Editing a nanobody against RecX

The target is the regulatory protein RecX from the DPANN group, possibly a single domain of it: MKPKSLLEIADFYRKLGYRGTRLREAIQQDEDYQDILKKRAIELKNKFKITPDEKKRYVLSLDDDYEILAKCKQLEKMNLTKEDTEFIEFIKTQLEFDYRKGMIDRVNQLLKKYGK

The starting nanobody, numbered sequentially along the chain, is: QVQLVESGGGLVQPGGSLRLSCAASGFTFSEHFMSWVRQAPGEGFEWVSSILRSGMTFDGDSAKGRFTTSRDDAKNTLYLQMSNLQPEDTGVYYCATPIGRGTRGGYSSWGQGTQVTVSS

Predicted complex (target, then binder):
Amino acid sequence: MKPKSLLEIADFYRKLGYRGTRLREAIQQDEDYQDILKKRAIELKNKFKITPDEKKRYVLSLDDDYEILAKCKQLEKMNLTKEDTEFIEFIKTQLEFDYRKGMIDRVNQLLKKYGK
Amino acid sequence: QVQLVESGGGLVQPGGSLRLSCAASGFTFSEHFMSWVRQAPGEGFEWVSSILRSGMTFDGDSAKGRFTTSRDDAKNTLYLQMSNLQPEDTGVYYCATPIGRGTRGGYSSWGQGTQVTVSS
């Protein structure tokens, strides 16, 4: 038996007429959906080599959060200007809060600057 | 030893304005970014804004268009000018910096906060 995907589960509720907040609430209570999210978090932690201390320190609730942290760690090994070092420090403070507006794009732009 | 002391909070009516200050000492203020963070009663912390060494600012959604963050490096002081305040802005406002003893990155030093209450 093939396991359901996140998209398939969400589509099930959409076909029943769930939209917006009702859809989000239904998904939040769906055990299969939540189990898939939990397994993905474990996979992302391993893929990006997130340490136990980092997992405790940061709010890593989205796939992009793990990628942002890993890319910040990669940049920190390079010889950055003082301004770029400050910016990485700032991005890492945002991982302690649940605010992510535009952060993955900004980290990617910085990596491109340093020849990623 | 890093010290951050917020002031300027108080009670205002909806639509009112306040200017918060954060006096900093124990580090080279001009070499570090500073942030404002707030906490409403019974809520978690919400990032309000940050200002980099250059003076460039980043604003959270709640602050955009209403609050202005500035710094005066000669006075080692961070400011938050708040306008058009609403009841939802009620909370304790903290300044924070990544600098401090026992830090693991992020904001390691926080002030004790200043209360802002917006009520008619």

Every structure and binding effect here comes from computation rather than measurement.

1. Q: Does the Ser50→Asp/Arg104→Thr variant lose affinity for the target? A: Yes, predicted affinity is lost. In the parent (the best design so far, here the starting one), Ser50 in CDR2 rests against target Phe90, while Arg104 in CDR3 has no steady partner. The variant cannot be placed reliably on RecX. A carboxylate beside an aromatic ring may be costly, but the two edits cannot be separated.

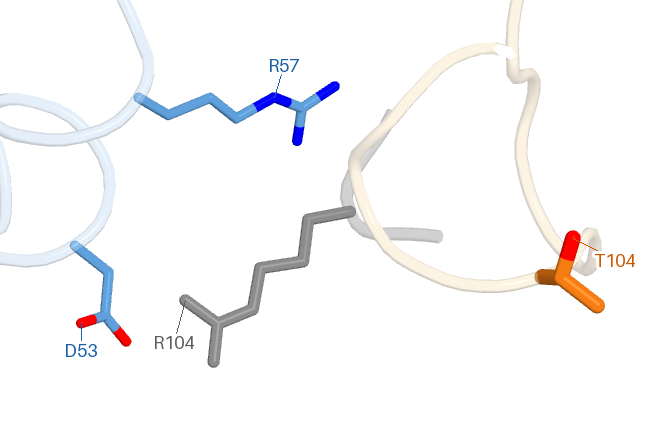
Arg104→Thr laid onto the parent's pose, with the old side chain gray, the new one orange, and target Asp53 and Arg57 blue. Throughout, dashed lines are the polar contacts of just the one model drawn; the description keeps to bonds found in a majority of the models.

2. Q: If Gly105→Ala were adopted, would it be worth keeping? A: Not especially; predicted binding barely changes. This CDR3 glycine makes a backbone hydrogen bond to target Arg57, whereas alanine leans on target Phe97. A polar contact is apparently traded for a nonpolar one of similar value, and the parent stays.

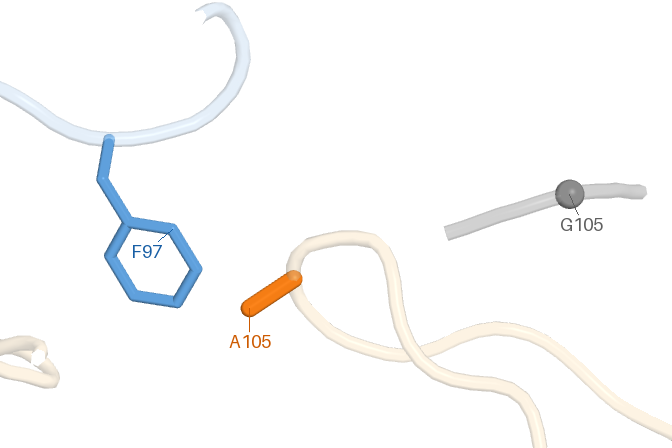
Gly105→Ala with target Phe97, the parent laid onto the variant's pose.

3. Q: Would Gly105→Asn make this nanobody worse at binding or better? A: Neither, according to the prediction. Like alanine, asparagine gives up the backbone bond to target Arg57 and settles against target Phe97. Its amide finds no hydrogen bond on RecX. This CDR3 position seems tolerant of different side chains, and the parent is unchanged.

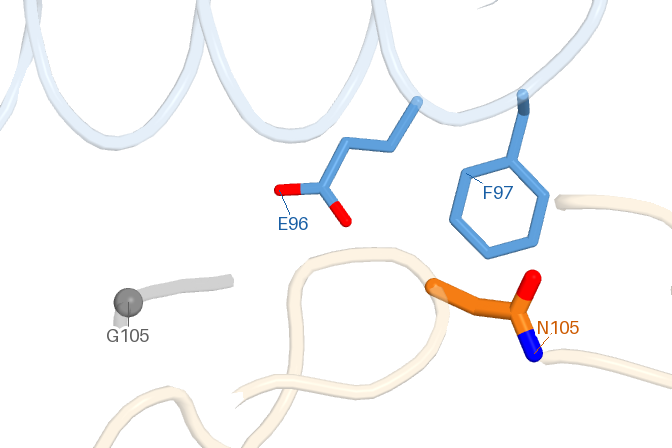
Gly105→Asn with target Glu96 and Phe97, shown in the variant's pose.

4. Q: What is the effect of Ser50→Pro on binding? A: Unfavourable: predicted binding suffers. The parent's CDR2 serine sits against target Phe90, and with proline no dependable binding arrangement emerges. Proline restricts the backbone and removes its amide hydrogen, so it may distort the strand that presents this part of the nanobody.

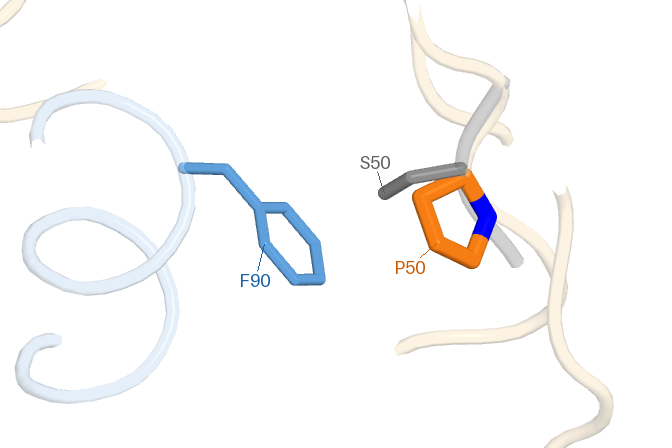
Ser50→Pro laid onto the parent's pose, with target Phe90.

5. Q: Relative to the parent, is the Arg53→Glu variant a tighter or a looser binder? A: Far looser, as modelled. Arg53 in CDR2 lies against target Lys82 and Glu86 and makes a backbone hydrogen bond to the latter. The variant's placement is uncertain. A plausible cause is repulsion, since the edit brings a negative charge toward target Glu86 and nearby Glu83.

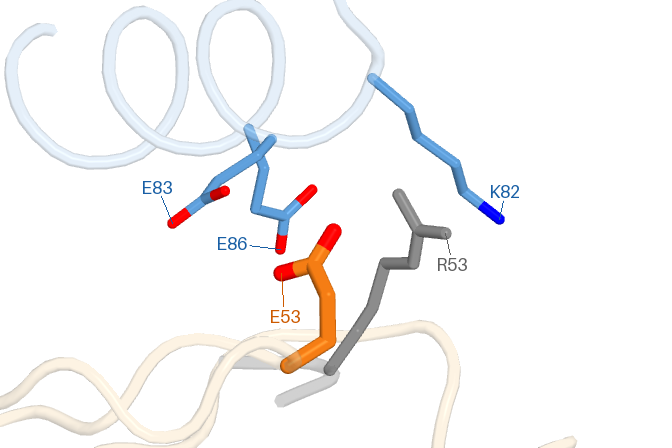
Arg53→Glu with target Lys82, Glu83 and Glu86.

6. Q: Ser50→Phe/Leu52→Arg: good idea or bad idea for binding? A: Bad idea; predicted binding drops. In the parent's CDR2, Ser50 meets target Phe90 and Leu52 meets target Glu86. Phenylalanine and arginine look like natural partners for those residues, yet the variant finds no convincing fit. One or both may be too bulky for the space available.

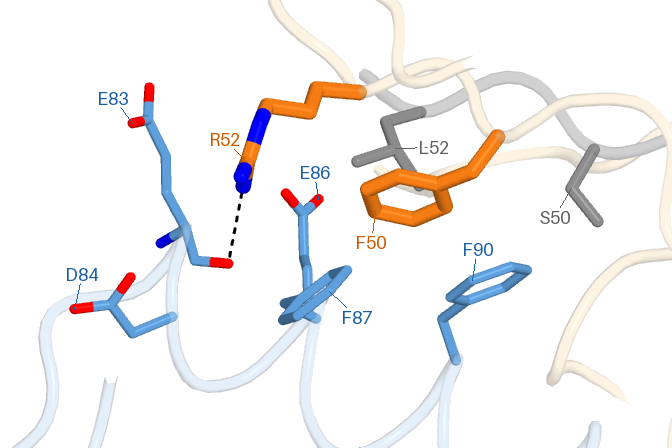
Ser50→Phe/Leu52→Arg with target Glu83, Asp84, Glu86, Phe87 and Phe90.

7. Q: Does the Phe33→Pro/Gly106→Leu variant lose affinity? A: Yes, a large loss is predicted. Phe33 in CDR1 spans target Glu86, Glu89, Phe90 and Thr93 along a helix, with a backbone hydrogen bond to Glu86. Gly106 in CDR3 makes a backbone bond to target Glu96. No trustworthy complex emerges for the variant. Losing the ring's broad contact is a likely cause, though the leucine could also contribute.

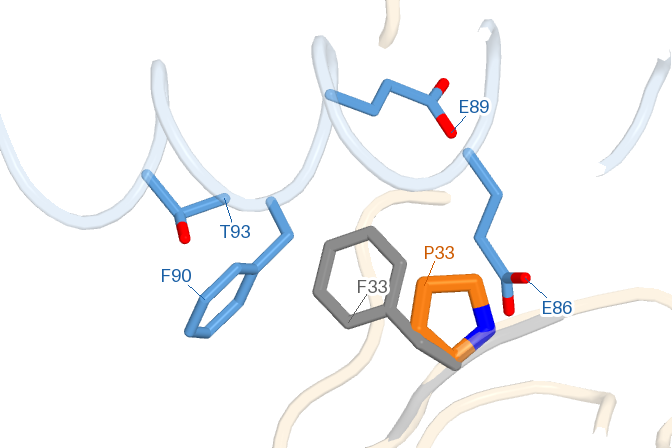
Phe33→Pro laid onto the parent's pose, with target Glu86, Glu89, Phe90 and Thr93.

8. Q: Would Ser50→Arg/Arg53→Ile be worth keeping? A: No, predicted binding declines sharply. These CDR2 edits put a long, charged side chain where serine meets target Phe90, and a branched, nonpolar one where arginine meets target Lys82 and Glu86. Where the variant sits is unclear. Crowding at position 50 and a poor match to the polar patch at 53 are both possible.

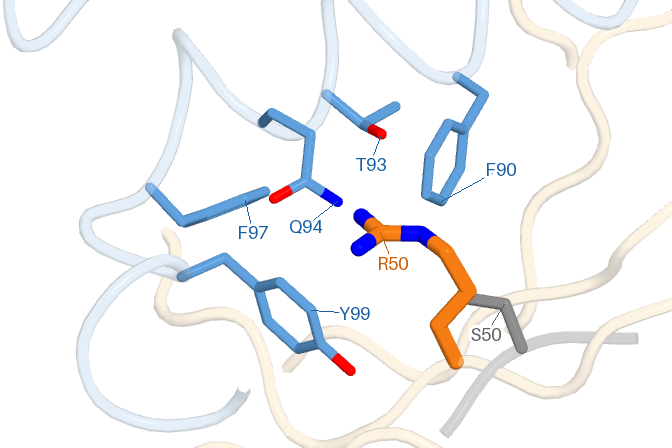
Ser50→Arg with target Phe90, Thr93, Gln94, Phe97 and Tyr99.

9. Q: Would Arg53→Thr/Thr103→Asp make binding worse or better? A: Better, by prediction, and this variant becomes the parent. Thr53 in CDR2 gives up contact with target Lys82 but keeps the backbone bond to target Glu86 and gains a further hydrogen bond to it, as suits a hydroxyl beside a carboxylate. Position 103 in CDR3 has no steady partner before or after. Elsewhere, binder Arg101 gains a salt bridge with target Glu89 and a hydrogen bond to target Thr93, while binder Gly105 loses its bond to target Arg57. Threonine has the more visible role, but neither edit is tested alone.

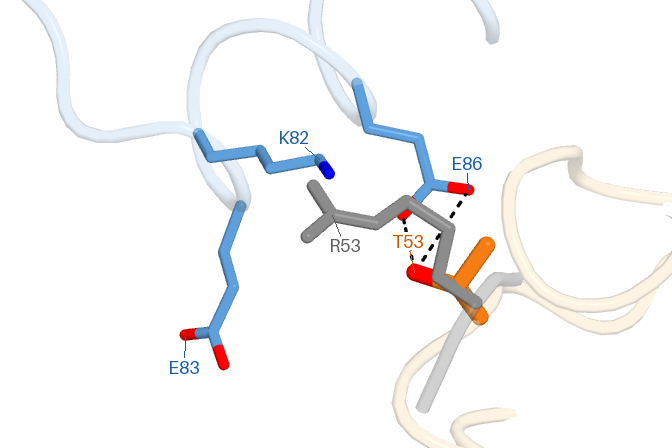
Arg53→Thr with target Lys82, Glu83 and Glu86.

10. Q: How does Arg104→Asp affect binding? A: Unfavourably: modelled binding suffers, so arginine stays. This CDR3 residue only grazes target Arg57 and Glu96, and aspartate likewise just brushes target Arg57, Glu89 and Lys92. Those faint contacts explain little. The cost may be indirect, since binder Val37 loses contact with target Phe97 and binder Arg101 loses its hydrogen bond to target Thr93.

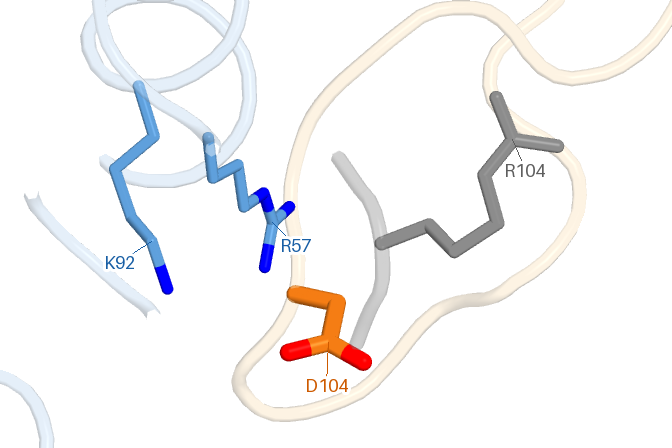
Arg104→Asp with target Arg57 and Lys92, shown in the variant's pose.

11. Q: Is the Phe33→Trp/Ser54→Pro variant tighter or looser than the parent? A: Much looser, in the prediction. Phe33 in CDR1 covers the target helix from Glu86 to Thr93, while Ser54 in CDR2 only skims target Glu86. The variant has no well-defined docking position. Tryptophan may be too large despite being aromatic, or proline may bend CDR2 out of shape.

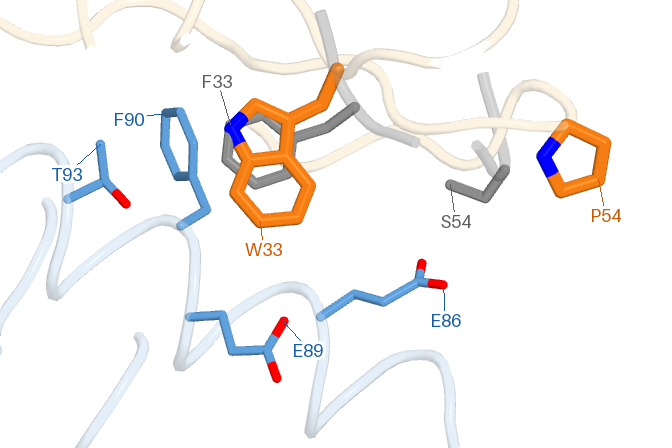
Phe33→Trp/Ser54→Pro with target Glu86, Glu89, Phe90 and Thr93.

12. Q: Pro98→Lys: good idea or bad idea? A: Good idea; predicted affinity rises, and the edit is carried forward. The CDR3 proline hardly reaches target Glu89, whereas lysine forms a salt bridge with it, although it also approaches the like-charged target Arg57. Binder Leu52 gains contact with target Phe87. In exchange, binder Arg101 loses its links to target Glu89 and Thr93, and binder Trp47 comes off target Phe90. The net gain could reflect the new charge pair, a loop freed from proline, or both.

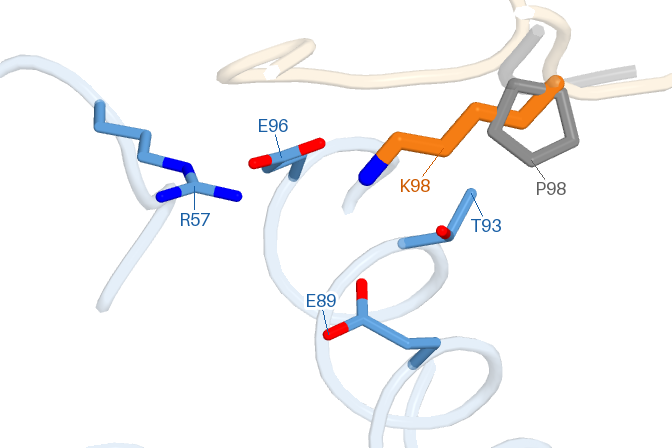
Pro98→Lys with target Arg57, Glu89, Thr93 and Glu96.

13. Q: Does the Asp103→Thr/Gly105→Leu variant lose affinity? A: No, predicted affinity is about the same, and the parent stays. In CDR3, position 103 still has no steady partner, while Leu105 keeps the backbone bond that glycine now makes to target Glu96 and adds contact with target Phe97. Binder Trp47 regains target Phe90. Against that, binder Leu52 and Trp110 lose target Phe87 and Phe97 respectively, and binder Tyr107 loses a hydrogen bond to target Gln94. The changes appear to cancel.

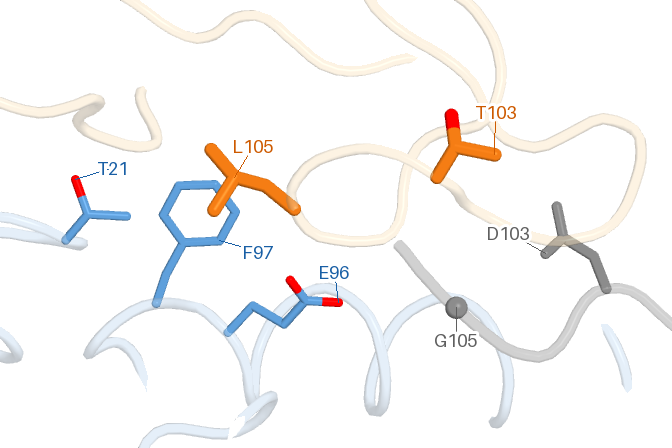
Asp103→Thr/Gly105→Leu with target Thr21, Glu96 and Phe97, shown in the variant's pose.

14. Q: If Ser50→Gly/Asp59→Val/Gly105→Leu were adopted, would it be worth keeping? A: Yes, predicted binding improves, and this becomes the parent. In CDR2, Gly50 gives up serine's contact with target Phe90, which binder Trp47 now meets, and Val59 lightly brushes target Tyr99 where aspartate had no steady partner. In CDR3, Leu105 rests on target Phe97 as binder Trp110 leaves it, and binder positions 105 and 106 lose their backbone bonds to target Glu96. A better nonpolar fit around the target's rings may be responsible, though no single edit can take the credit.

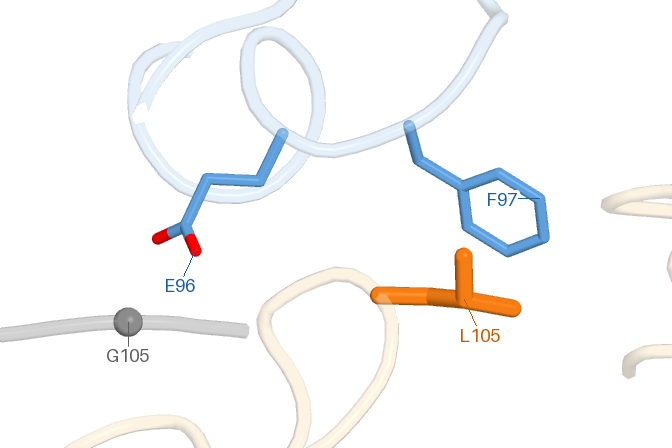
Gly105→Leu with target Glu96 and Phe97, shown in the variant's pose.

15. Q: Would Leu52→Arg/Thr53→Tyr/Ser54→Lys make binding worse or better? A: Far worse, as computed. In the parent's CDR2, Leu52 nestles against target Glu86, Phe87 and Phe90, Thr53 hydrogen-bonds to target Glu86, and Ser54 skims target Glu83 and Glu86. The variant cannot be positioned with any certainty. Positive charges might seem to suit those glutamates, but the added bulk and the loss of leucine's and threonine's close fit probably outweigh any attraction.

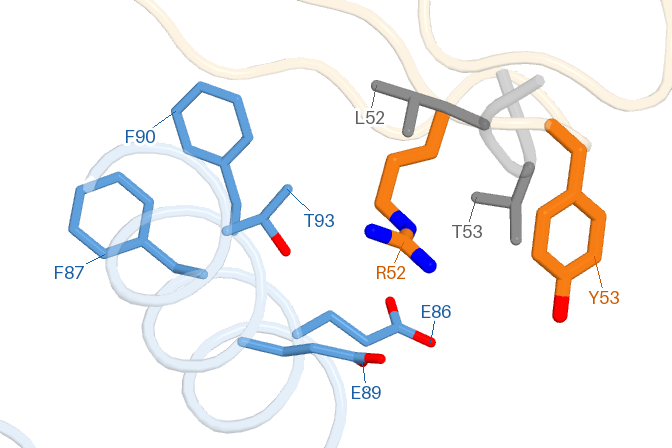
Leu52→Arg/Thr53→Tyr with target Glu86, Phe87, Glu89, Phe90 and Thr93.

16. Q: What is the effect of Phe33→Glu/Leu105→Gly/Gly106→Ser on binding? A: Strongly unfavourable: predicted binding suffers badly. The edits remove the CDR1 ring that covers the target helix and the CDR3 leucine on target Phe97, and enlarge a glycine that grazes target Thr93 and Glu96. No reliable complex results. Glutamate at 33, facing target Glu86 and Glu89, is the likeliest culprit, though its effect is not isolated.

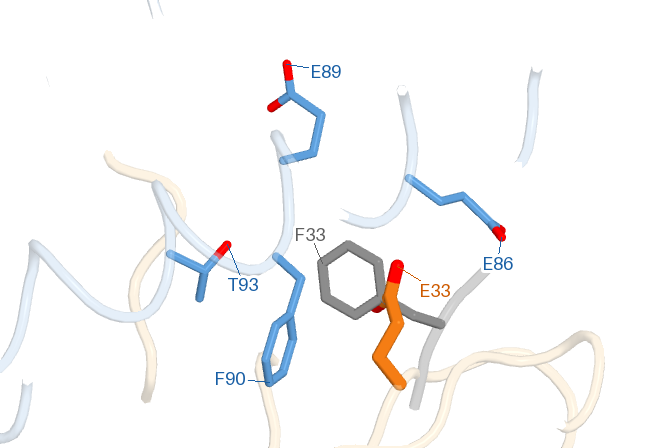
Phe33→Glu with target Glu86, Glu89, Phe90 and Thr93.

17. Q: Relative to the parent, is Lys98→Tyr/Gly106→Tyr/Tyr107→Gln tighter or looser? A: Far looser, by prediction. In CDR3, Tyr98 trades lysine's closeness to target Arg57 for contact with target Thr93 and Phe97. Tyr106 goes beyond glycine's faint contacts, meeting target Thr93 and hydrogen-bonding to target Glu89 and, by a backbone bond, Glu96. Gln107, however, loses tyrosine's hold on target Thr93, Gln94 and Phe97. The nanobody shifts: its Val37 and Phe45 move from target Phe97 to Tyr99, its Trp47 leaves target Gln94, and its Ser54 bonds to target Glu83. The new contacts apparently cannot replace the old arrangement.

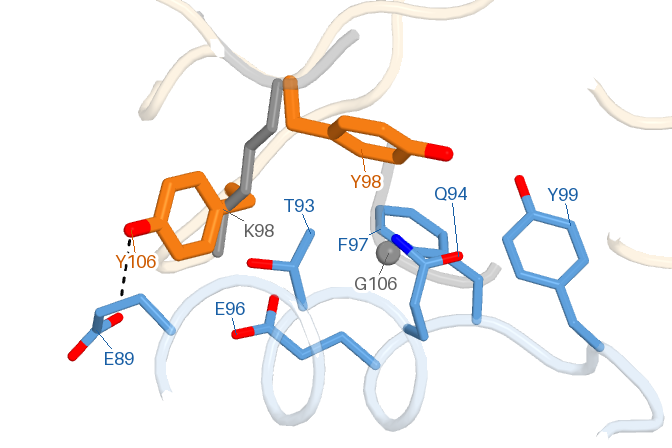
Lys98→Tyr/Gly106→Tyr in the variant's pose, with target residues including Glu89, Thr93, Glu96 and Phe97.

18. Q: Tyr107→Leu: good idea or bad idea for binding? A: Bad idea; predicted binding drops steeply. Leucine at this CDR3 position still touches target Thr93 and Phe97, but cannot make tyrosine's hydrogen bond to target Gln94. Binder Trp47 also loses target Tyr99. Binder Lys64 and Lys98 move clear of the like-charged target Lys101 and Arg57, without rescuing the result. Nonpolar contact alone seems insufficient here, which points to tyrosine's ring, its hydroxyl or both.

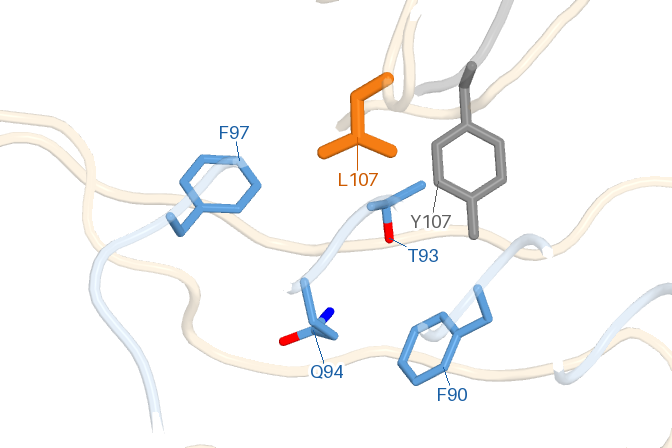
Tyr107→Leu with target Phe90, Thr93, Gln94 and Phe97.

The best design overall is variant 14, which carries Ser50→Gly/Arg53→Thr/Asp59→Val/Pro98→Lys/Thr103→Asp/Gly105→Leu. It is predicted to bind far better than the start, with moderate confidence in the modelled interface.

Its sequence is: QVQLVESGGGLVQPGGSLRLSCAASGFTFSEHFMSWVRQAPGEGFEWVSGILTSGMTFVGDSAKGRFTTSRDDAKNTLYLQMSNLQPEDTGVYYCATKIGRGDRLGYSSWGQGTQVTVSS

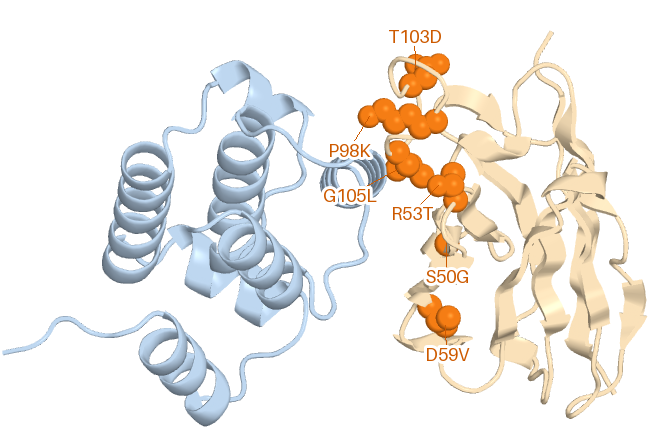
The final complex, with RecX pale blue, the nanobody pale orange, and side chains that differ from the start as orange spheres.

What RecX wants, in these predictions, is a nonpolar surface over its Phe87, Phe90, Phe97 and Tyr99, with hydrogen bonds to its Glu86 and Gln94. On the binder, the predictions favour phenylalanine at 33 along the target helix, leucine at 52 beside Phe58, threonine at 53 for target Glu86, and tyrosine at 107 for target Thr93, Gln94 and Phe97. The binder's framework residues Val37, Phe45 and Trp47 also gather around target Phe97, though no edit tests them.

Around that core, the predictions favour a small residue such as glycine or serine at binder position 50, and lysine over proline at 98, even though its salt bridge does not persist in the final model. Position 105 accepts glycine, alanine, asparagine or leucine. Single edits argue against proline at 50, glutamate at 53, aspartate at 104 and leucine at 107. Combined edits suggest, less directly, avoiding replacements for Phe33 and keeping bulky or charged side chains out of positions 50 and 52.